# Nanobody edits against a bacterial cupin domain-containing protein

The target is a cupin domain-containing protein from bacteria.

Target sequence: MLERIDTPRTDKPWGYELLIAKTEVYVGKVLHVTAGQTLSLQYHERKDETIYLHHGEAVMVYHDDNGKPGECAMKPGDSFHIPPHSVHRLVAVGDCDFFEVSTPQLDDVVRLQDQYGRQGTVAP

Starting nanobody (numbered sequentially, like the target): EVQLVESGGGQVETGGSLRLSCQASGSLSSFIFVAWFRQRPGKEREFVATILGLSSEITYGSSVKGRFTISRDNAKSTVYLQMNSLKPEDTAVYYCYAKGSSSHSWGQGTQVTVSS

Predicted complex (target, then binder):
């Protein structure tokens, strides 16, 4: 059954999200992040996701398998697989559009650091 | 407060070169990135180039790739922008920007004017 669906927008301190797909088995989002904004340093307990940079310039800040801090430049076309418990943070250099695809755990976030005062919360 | 001091702007003819400098008050590796932005007359600020604090990975805006080169000197806490093959469209105020995990700073800007 083909069905037209809505794409709800959620405003965030760093920009906004569009929820473009949600089923019992997968979720798709667009994240629009304005230049210089820094998302939370966070991990997920169950959510398994991939982040793809479609437009802009960004930095992926992460912890490696030994817990050591690292960073990678992201250019349009770059992807990172982020399994559960993998600590990560997106940083926009210029205005960015990211695509996120994931398993369906939308409220599964543990914020370790947040420049917008949401540390330790699941608030949107 | 992080201080950024820019220098090297000026007037040059089409096809010419200039080198901008941005000196930071502190270690460059303490920032997530240091970047150059520019604001052309009547336009919003736009990304020019960035260099990451720890890895030194470099990214360029598409309009300057191949003509501009960003680099750094950790001993002097300085980031450079070498601008070659300049065009009138490169006329802008160039700003240095440094982003840490919880802080950021803009330089004062330096004018680059490219004449026909």
């Amino acid at each position: 059954m083909l069905e037209r669906i809505d794409t709800p927008r959620t405003d965030k301190p760093w920009g906004y999200e569009l929820l473009i797909a949600k089923t019992e088995v997968y979720v798709g989002k667009v994240l629009h992040v304005t230049a210089g904004q820094t998302l939370s340093l966070q991990y997920h307990e169950r959510k398994d996701e991939t982040i793809y940079l479609h437009h802009g310039e960004a930095v992926m800040v992460y912890h490696d398998d030994n817990g050591k801090p690292g960073e990678c430049a992201m250019k349009p076309g770059d992807s990172f697989h982020i399994p559960p418990h993998s600590v990560h943070r997106l940083v926009a250099v210029g205005d960015c559009d990211f695509f996120e695809v994931s398993t369906p755990q939308l409220d599964d976030v543990v914020r370790l650091q947040d420049q917008y005062g949401r540390q330790g919360t699941v608030a949107p | 407060e992080v201080q950024l001091v820019e220098s090297g702007g000026g007037q040059v003819e089409t096809g010419g070169s200039l080198r901008l400098s941005c000196q930071a008050s502190g270690s460059l590796s303490s920032f997530i990135f240091v970047a150059w932005f520019r604001q052309r007359p009547g336009k919003e600020r736009e990304f020019v180039a960035t260099i990451l604090g720890l890895s030194s990975e470099i990214t360029y805006g598409s309009s300057v790739k191949g003509r501009f080169t960003i680099s750094r000197d950790n001993a002097k806490s300085t980031v450079y922008l070498q601008m070659n093959s300049l065009k009138p469209e490169d006329t802008a105020v160039y700003y240095c920007y440094a982003k840490g995990s919880s802080s950021h700073s803009w330089g004062q800007g330096t004018q680059v004017t490219v004449s026909s």

All structures here are computed, and every effect is a prediction from the modelled interface rather than a measurement.

## 1. F33->L + T59->S

Binder F33, in CDR1, packs against target V91 and V93, while T59, in CDR2, only grazes target E57, A73 and K75. Predicted affinity falls sharply from that of the starting design, which remains the baseline. The variant cannot be placed reliably on the target. Leucine may cover the two valines less well than a flat ring, though the edits are not tested separately.

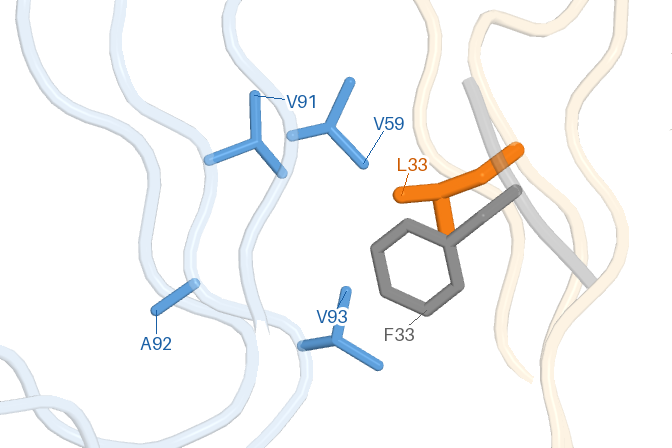
F33->L near target V59, V91, A92 and V93, with the old side chain gray, the new one orange and target residues blue. Each close-up shows one of several predicted models, with close polar atoms joined by dashes; the text goes by what most predictions agree on, which may be fewer bonds.

## 2. L52->F + S102->W

In CDR2, L52 rests on target V59, E71, C72 and A73; S102, in CDR3, brushes target Q115. Enlarging both is predicted to weaken binding greatly, and no dependable pose emerges. Leucine is already closely surrounded, so a rigid ring may not fit there.

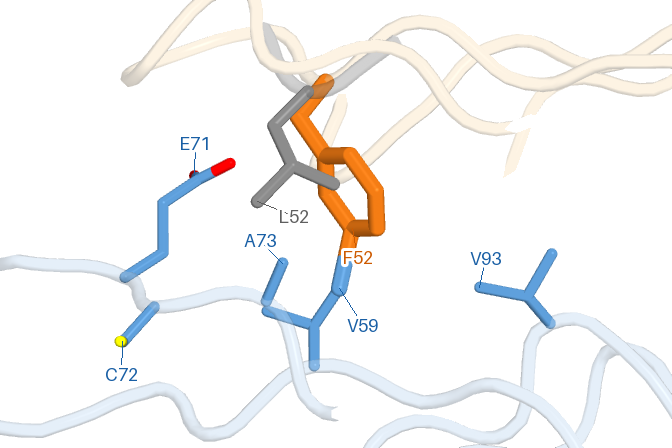
L52->F beside target V59, E71, C72 and A73.

## 3. L54->V + S55->Y

Both CDR2 residues make backbone hydrogen bonds with target E71, on which L54 also packs. Predicted affinity drops steeply, and the binding mode becomes uncertain. A branched valine next to a bulky tyrosine could distort the loop where it meets this target strand.

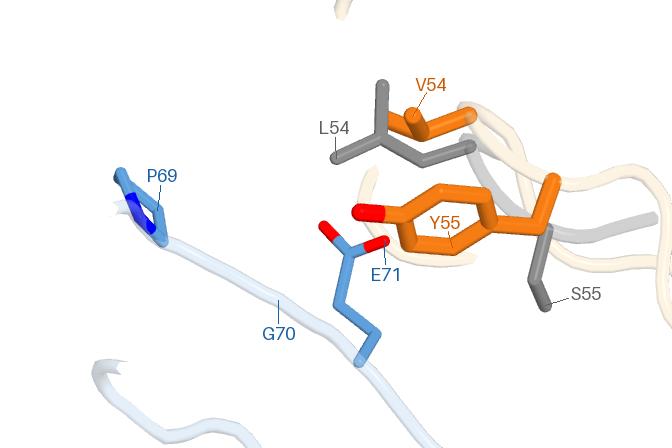
L54->V + S55->Y with target P69, G70 and E71.

## 4. S55->N + S101->T

S55 has its backbone bond to target E71, and S101, in CDR3, lies at the edge of target R89 and Q115. These modest edits are predicted to weaken binding. With no trustworthy pose, contacts cannot show which is responsible.

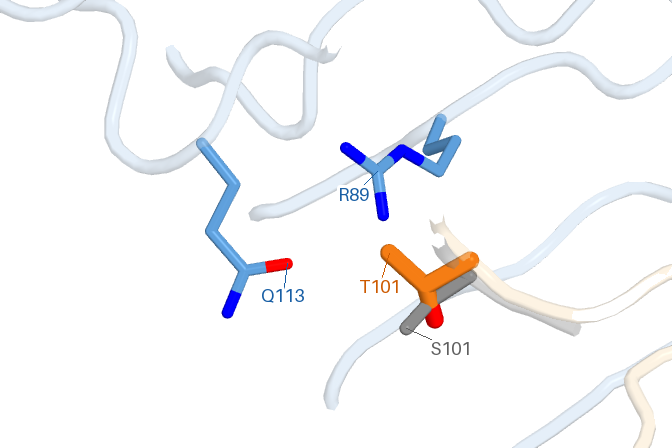
S101->T near target R89 and Q113.

## 5. G53->L + S55->H + S102->G

G53 skims target E71, S55 bonds to it through the backbone, and S102 skims target Q115. The result is a large fall in predicted affinity, without a settled pose. Glycine permits backbone angles that leucine disfavors, and CDR2 may need that freedom at position 53.

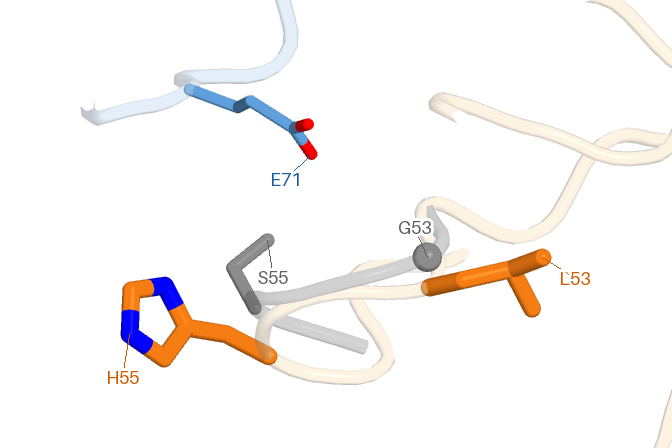
G53->L + S55->H around target E71.

## 6. I32->V + G53->K + E57->F

I32, in CDR1, packs on target V59 and V91, and G53 grazes target E71. Binder E57, in CDR2, lies against target A73 and hydrogen-bonds to its backbone. Binding is predicted to weaken markedly, and the complex is poorly defined. Phenylalanine cannot make the glutamate's hydrogen bond, but the shorter residue at 32 or the lost glycine could matter as much.

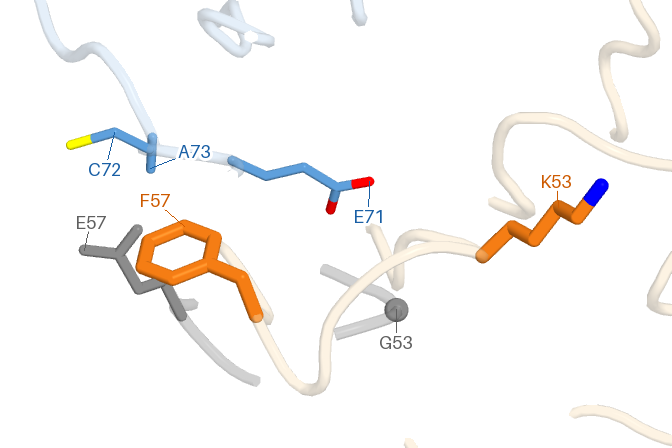
G53->K + E57->F along target E71, C72 and A73.

## 7. F33->Y + A35->K + L52->D

F33 covers target V91 and V93, binder A35 in CDR1 just reaches V93, and L52 sits on target V59 and E71 through A73. Predicted affinity falls heavily, with no credible placement. The likely cost is putting charges against nonpolar surface, with aspartate also close to the acidic target E71.

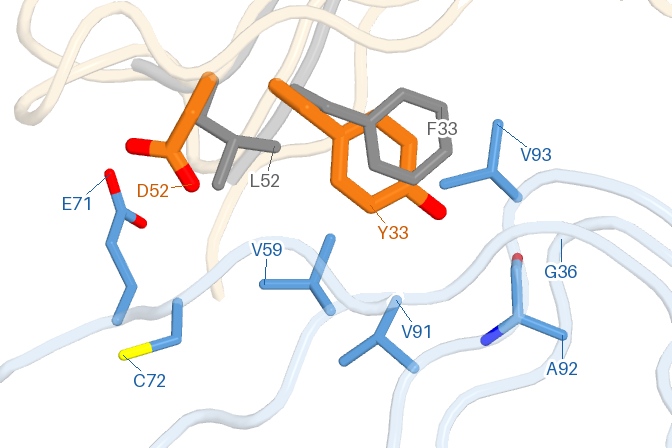
F33->Y + L52->D near target V59, E71, V91 and V93, with the variant laid onto the baseline's pose.

## 8. F33->L + G53->R + Y97->K

F33 packs on target V91 and V93. G53 has slight contact with target E71, as Y97 in CDR3 does with target G36. This combination is predicted to weaken binding severely and leaves the pose unresolved. Losing the ring and the glycine again is a plausible cause, although the lysine may contribute.

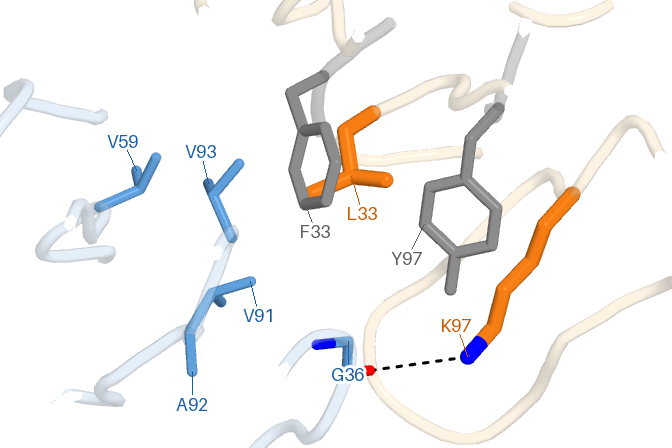
F33->L + Y97->K near target G36, V91 and V93.

## 9. E57->Y + T59->F

Binder E57 hydrogen-bonds to the backbone of target A73, while T59 makes only glancing contacts nearby. Predicted affinity falls. Y57 still packs on A73 but loses the bond, and F59 spreads over target E57, A73, M74 and V93. Framework F37 shifts from target V93 to A35, and binder I32 and F47 gain contacts. The extra packing apparently does not repay the lost bond and the rearrangement.

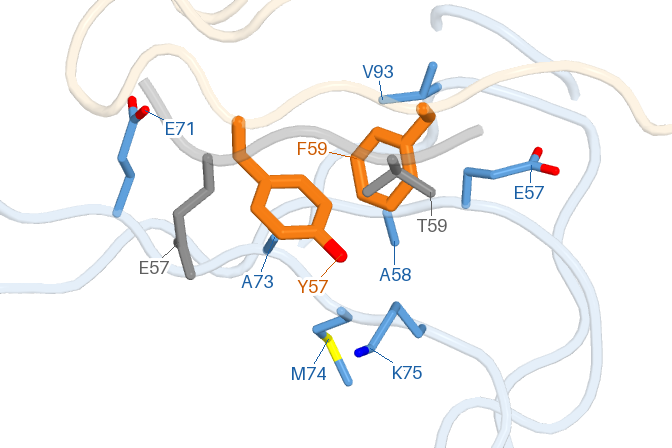
E57->Y + T59->F beside target E57, A73, M74 and V93.

## 10. L54->F + S102->F

L54 packs on target E71 and bonds to it through the backbone; S102 grazes target Q115. The pair is predicted to weaken binding. F54 keeps both interactions, and F102 only brushes target D114. The rings add little contact, but that does not explain the decline.

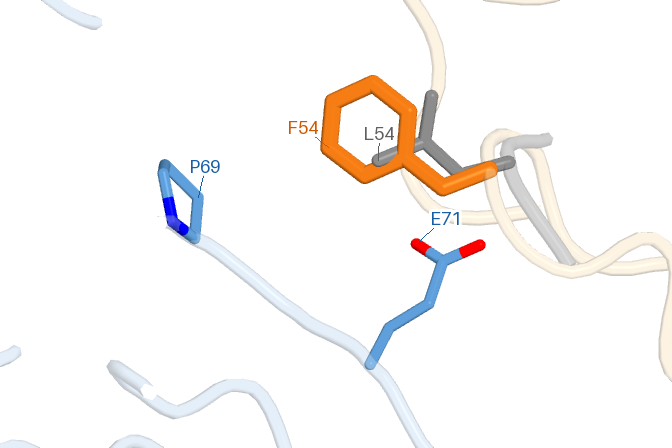
L54->F next to target P69 and E71.

## 11. S55->T + S56->G + S101->E

S55 has a backbone bond to target E71, its CDR2 neighbor S56 has no persistent contact, and S101 borders target R89 and Q115. Predicted affinity rises, and this variant becomes the baseline.

T55 keeps the backbone bond and adds both a side-chain hydrogen bond and packing against E71, which suits a residue carrying a hydroxyl and a methyl. G56 grazes E71 and may ease the turn. E101 brings a negative charge near R89, though contact is light. No single edit can be credited.

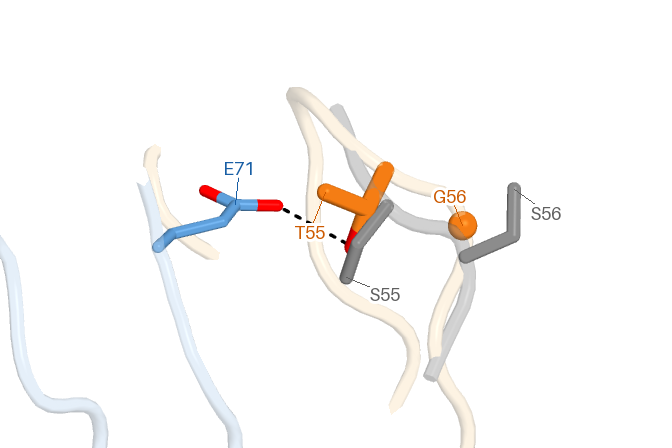
S55->T + S56->G at target E71.

## 12. I32->T + L54->K + G56->A

In the new baseline, I32 packs on target V91. L54 packs on target G70 and E71 and retains its backbone bond, while G56 skims E71. A large loss of affinity is predicted, and no reliable pose is found. Two hydrophobic contact residues become polar, which probably outweighs any attraction between lysine and E71.

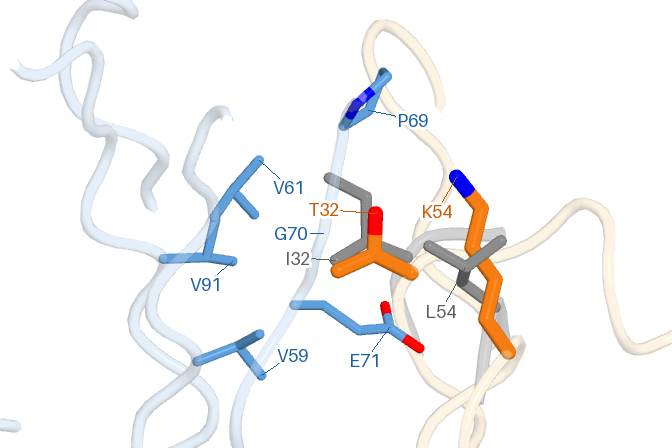
I32->T + L54->K near target G70, E71 and V91.

## 13. T55->S + G56->S + S102->R

T55 packs on and hydrogen-bonds to target E71, G56 grazes it, and S102 grazes target Q115. Restoring the two serines while adding arginine is predicted to weaken binding. S55 keeps the backbone bond and packing but loses the side-chain bond, and R102 finds no stable partner. Binder G53 gains a backbone bond to E71, while T50 loses its packing on target V93. This supports a role for T55 and G56, although the arginine confounds the comparison.

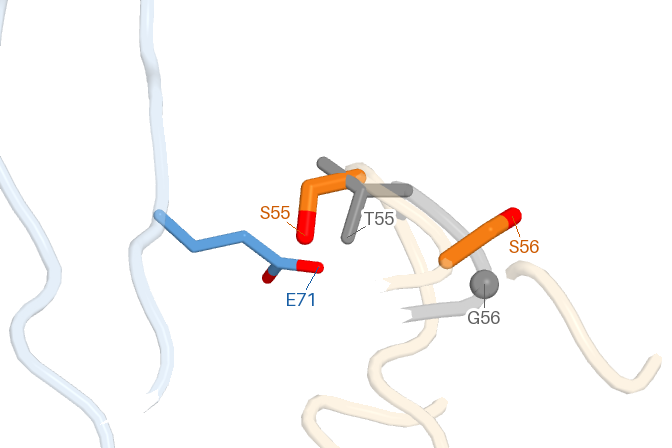
T55->S + G56->S at target E71.

## 14. E57->R + T59->I

Binder E57 packs on target A73 and bonds to its backbone, and T59 lightly contacts the same alanine. Predicted affinity declines. R57 disengages, I59 packs on target E57 and A73, and binder F37 loses target V93. As in variant 9, a larger hydrophobe at 59 seems unable to replace the glutamate's bond, and it may itself disturb F37.

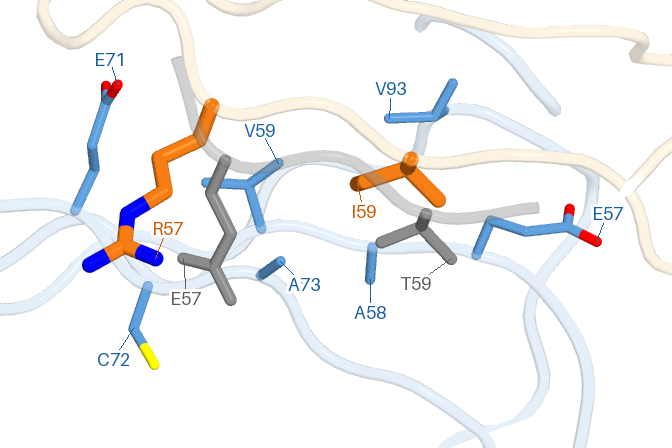
E57->R + T59->I near target E57, A73 and V93.

## 15. I32->H + L54->F + E101->F

I32 contacts target V91, L54 lies along target G70 and E71, and E101 sits loosely by target R89, Q113 and Q115. Predicted affinity plunges, and the placement is uncertain. Because F54 kept a pose in variant 10, suspicion falls more on the polar histidine facing V91 or the loss of charge near R89.

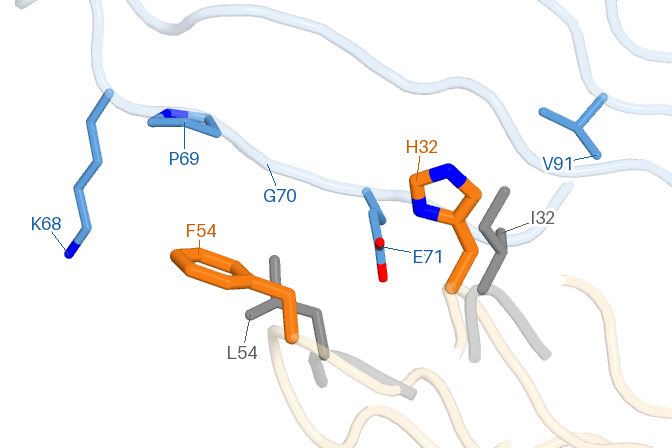
I32->H + L54->F near target G70, E71 and V91.

## 16. I58->A + Y97->V + S102->Y

I58, in CDR2, has no lasting target contact, Y97 packs on target G36, and S102 brushes target Q115. Together the edits are predicted to strengthen binding greatly, and all three enter the baseline.

Y102 packs on Q115, while neither A58 nor V97 holds a contact. Binder H104, in CDR3, now packs on G36, and T50 loosens from target V93. Removing the ring at 97 may let CDR3 settle differently. Aromatic bulk at 102 is no sure explanation, since tryptophan and phenylalanine there accompanied predicted losses.

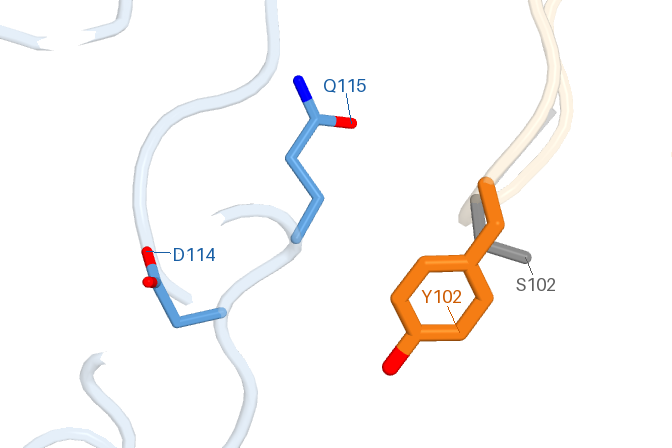
S102->Y beside target D114 and Q115.

## 17. T50->V + G100->A

T50, in CDR2, now only just reaches target V93, and G100, in CDR3, has no regular contact. Predicted affinity rises, making this variant the baseline. V50 packs on V93: replacing a hydroxyl with a methyl keeps the shape and better matches a nonpolar partner. A100 makes no steady contact, but it could help by stiffening its loop.

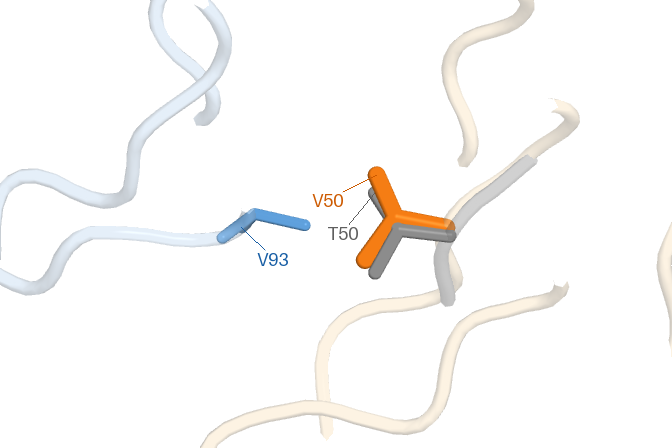
T50->V facing target V93.

## 18. F33->Y + L54->M + E101->D

In this baseline, F33 packs on target V91 and V93, L54 spans target P69, G70 and E71, and E101 forms a salt bridge with target R89. The edits are predicted to weaken binding. Y33 keeps its packing and adds a hydrogen bond to the backbone of target A92, D101 retains the bridge, and binder I32 gains target V59. M54 loses G70. Poorer packing at 54 or the cost of burying a hydroxyl at 33 may be responsible, but the contacts leave this open.

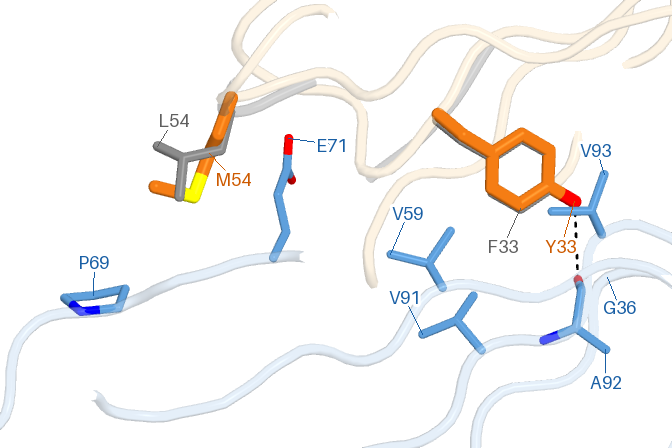
F33->Y + L54->M near target P69, E71, V91, A92 and V93.

## 19. F33->Y + L54->T + H104->V

F33 lies on target V91 and V93, L54 on target P69 through E71, and H104 on target A35 and G36. Predicted affinity falls, so the baseline stands. Y33 again bonds to target A92, but T54 retains only E71, and V104 loses contact. The shorter side chains probably give up more than binder I32, T59 and K99 gain in new packing.

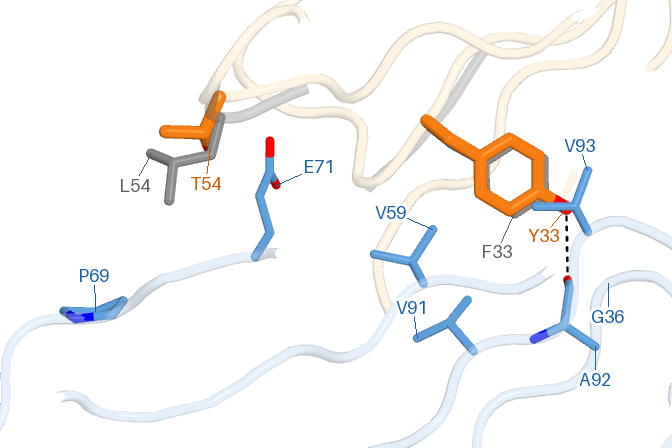
F33->Y + L54->T near target P69, E71, V91, A92 and V93.

## The resulting design

Variant 17 is the best overall, with a confidently modelled interface and much higher predicted affinity than the start. It carries T50->V + S55->T + S56->G + I58->A + Y97->V + G100->A + S101->E + S102->Y.

Final sequence: EVQLVESGGGQVETGGSLRLSCQASGSLSSFIFVAWFRQRPGKEREFVAVILGLTGEATYGSSVKGRFTISRDNAKSTVYLQMNSLKPEDTAVYYCVAKAEYSHSWGQGTQVTVSS

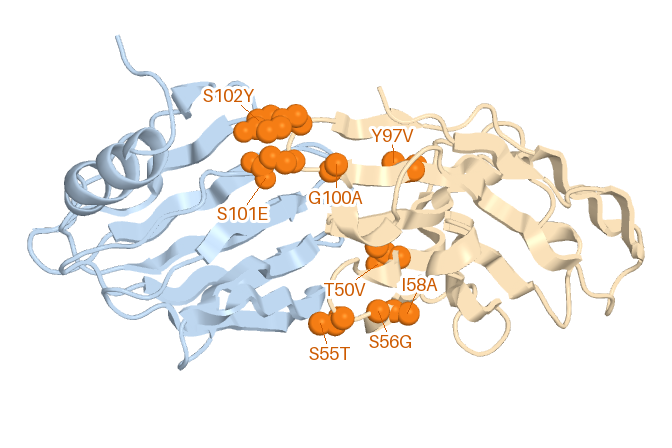
The final complex, with the target pale blue, the binder pale orange and side chains that differ from the start as orange spheres.

## What the predictions favor

Every variant combines edits, so preferences at individual positions are inferences.

The predictions favor nonpolar cover for target V91 and V93, supplied by binder I32, F33, V50 and framework F37 and F47. Along the target strand from P69 to A73, they favor leucines at binder 52 and 54 for packing, threonine at 55 to hydrogen-bond with E71, and glutamate at 57 to bond with the backbone of A73. Glycines at 53 and 56 may help CDR2 adopt this fit.

In CDR3, the favored arrangement has acidic E101 paired with target R89, K99 bonded to the backbone of target G36, and H104 against target A35 and G36. A58, V97 and Y102 arrive together with the large predicted gain, but none is a main contact in the final model, and their roles remain uncertain.

The predictions argue against polar or charged replacements at binder 32, 52 and 54, large side chains at 53 and 55, and trading the bond at 57 for bulk at 59. Leucine and tyrosine at 33 appear only in variants with lower predicted affinity, even when tyrosine adds a hydrogen bond. Close fit on the target's valines and around its E71 appears to matter more than simply adding contacts.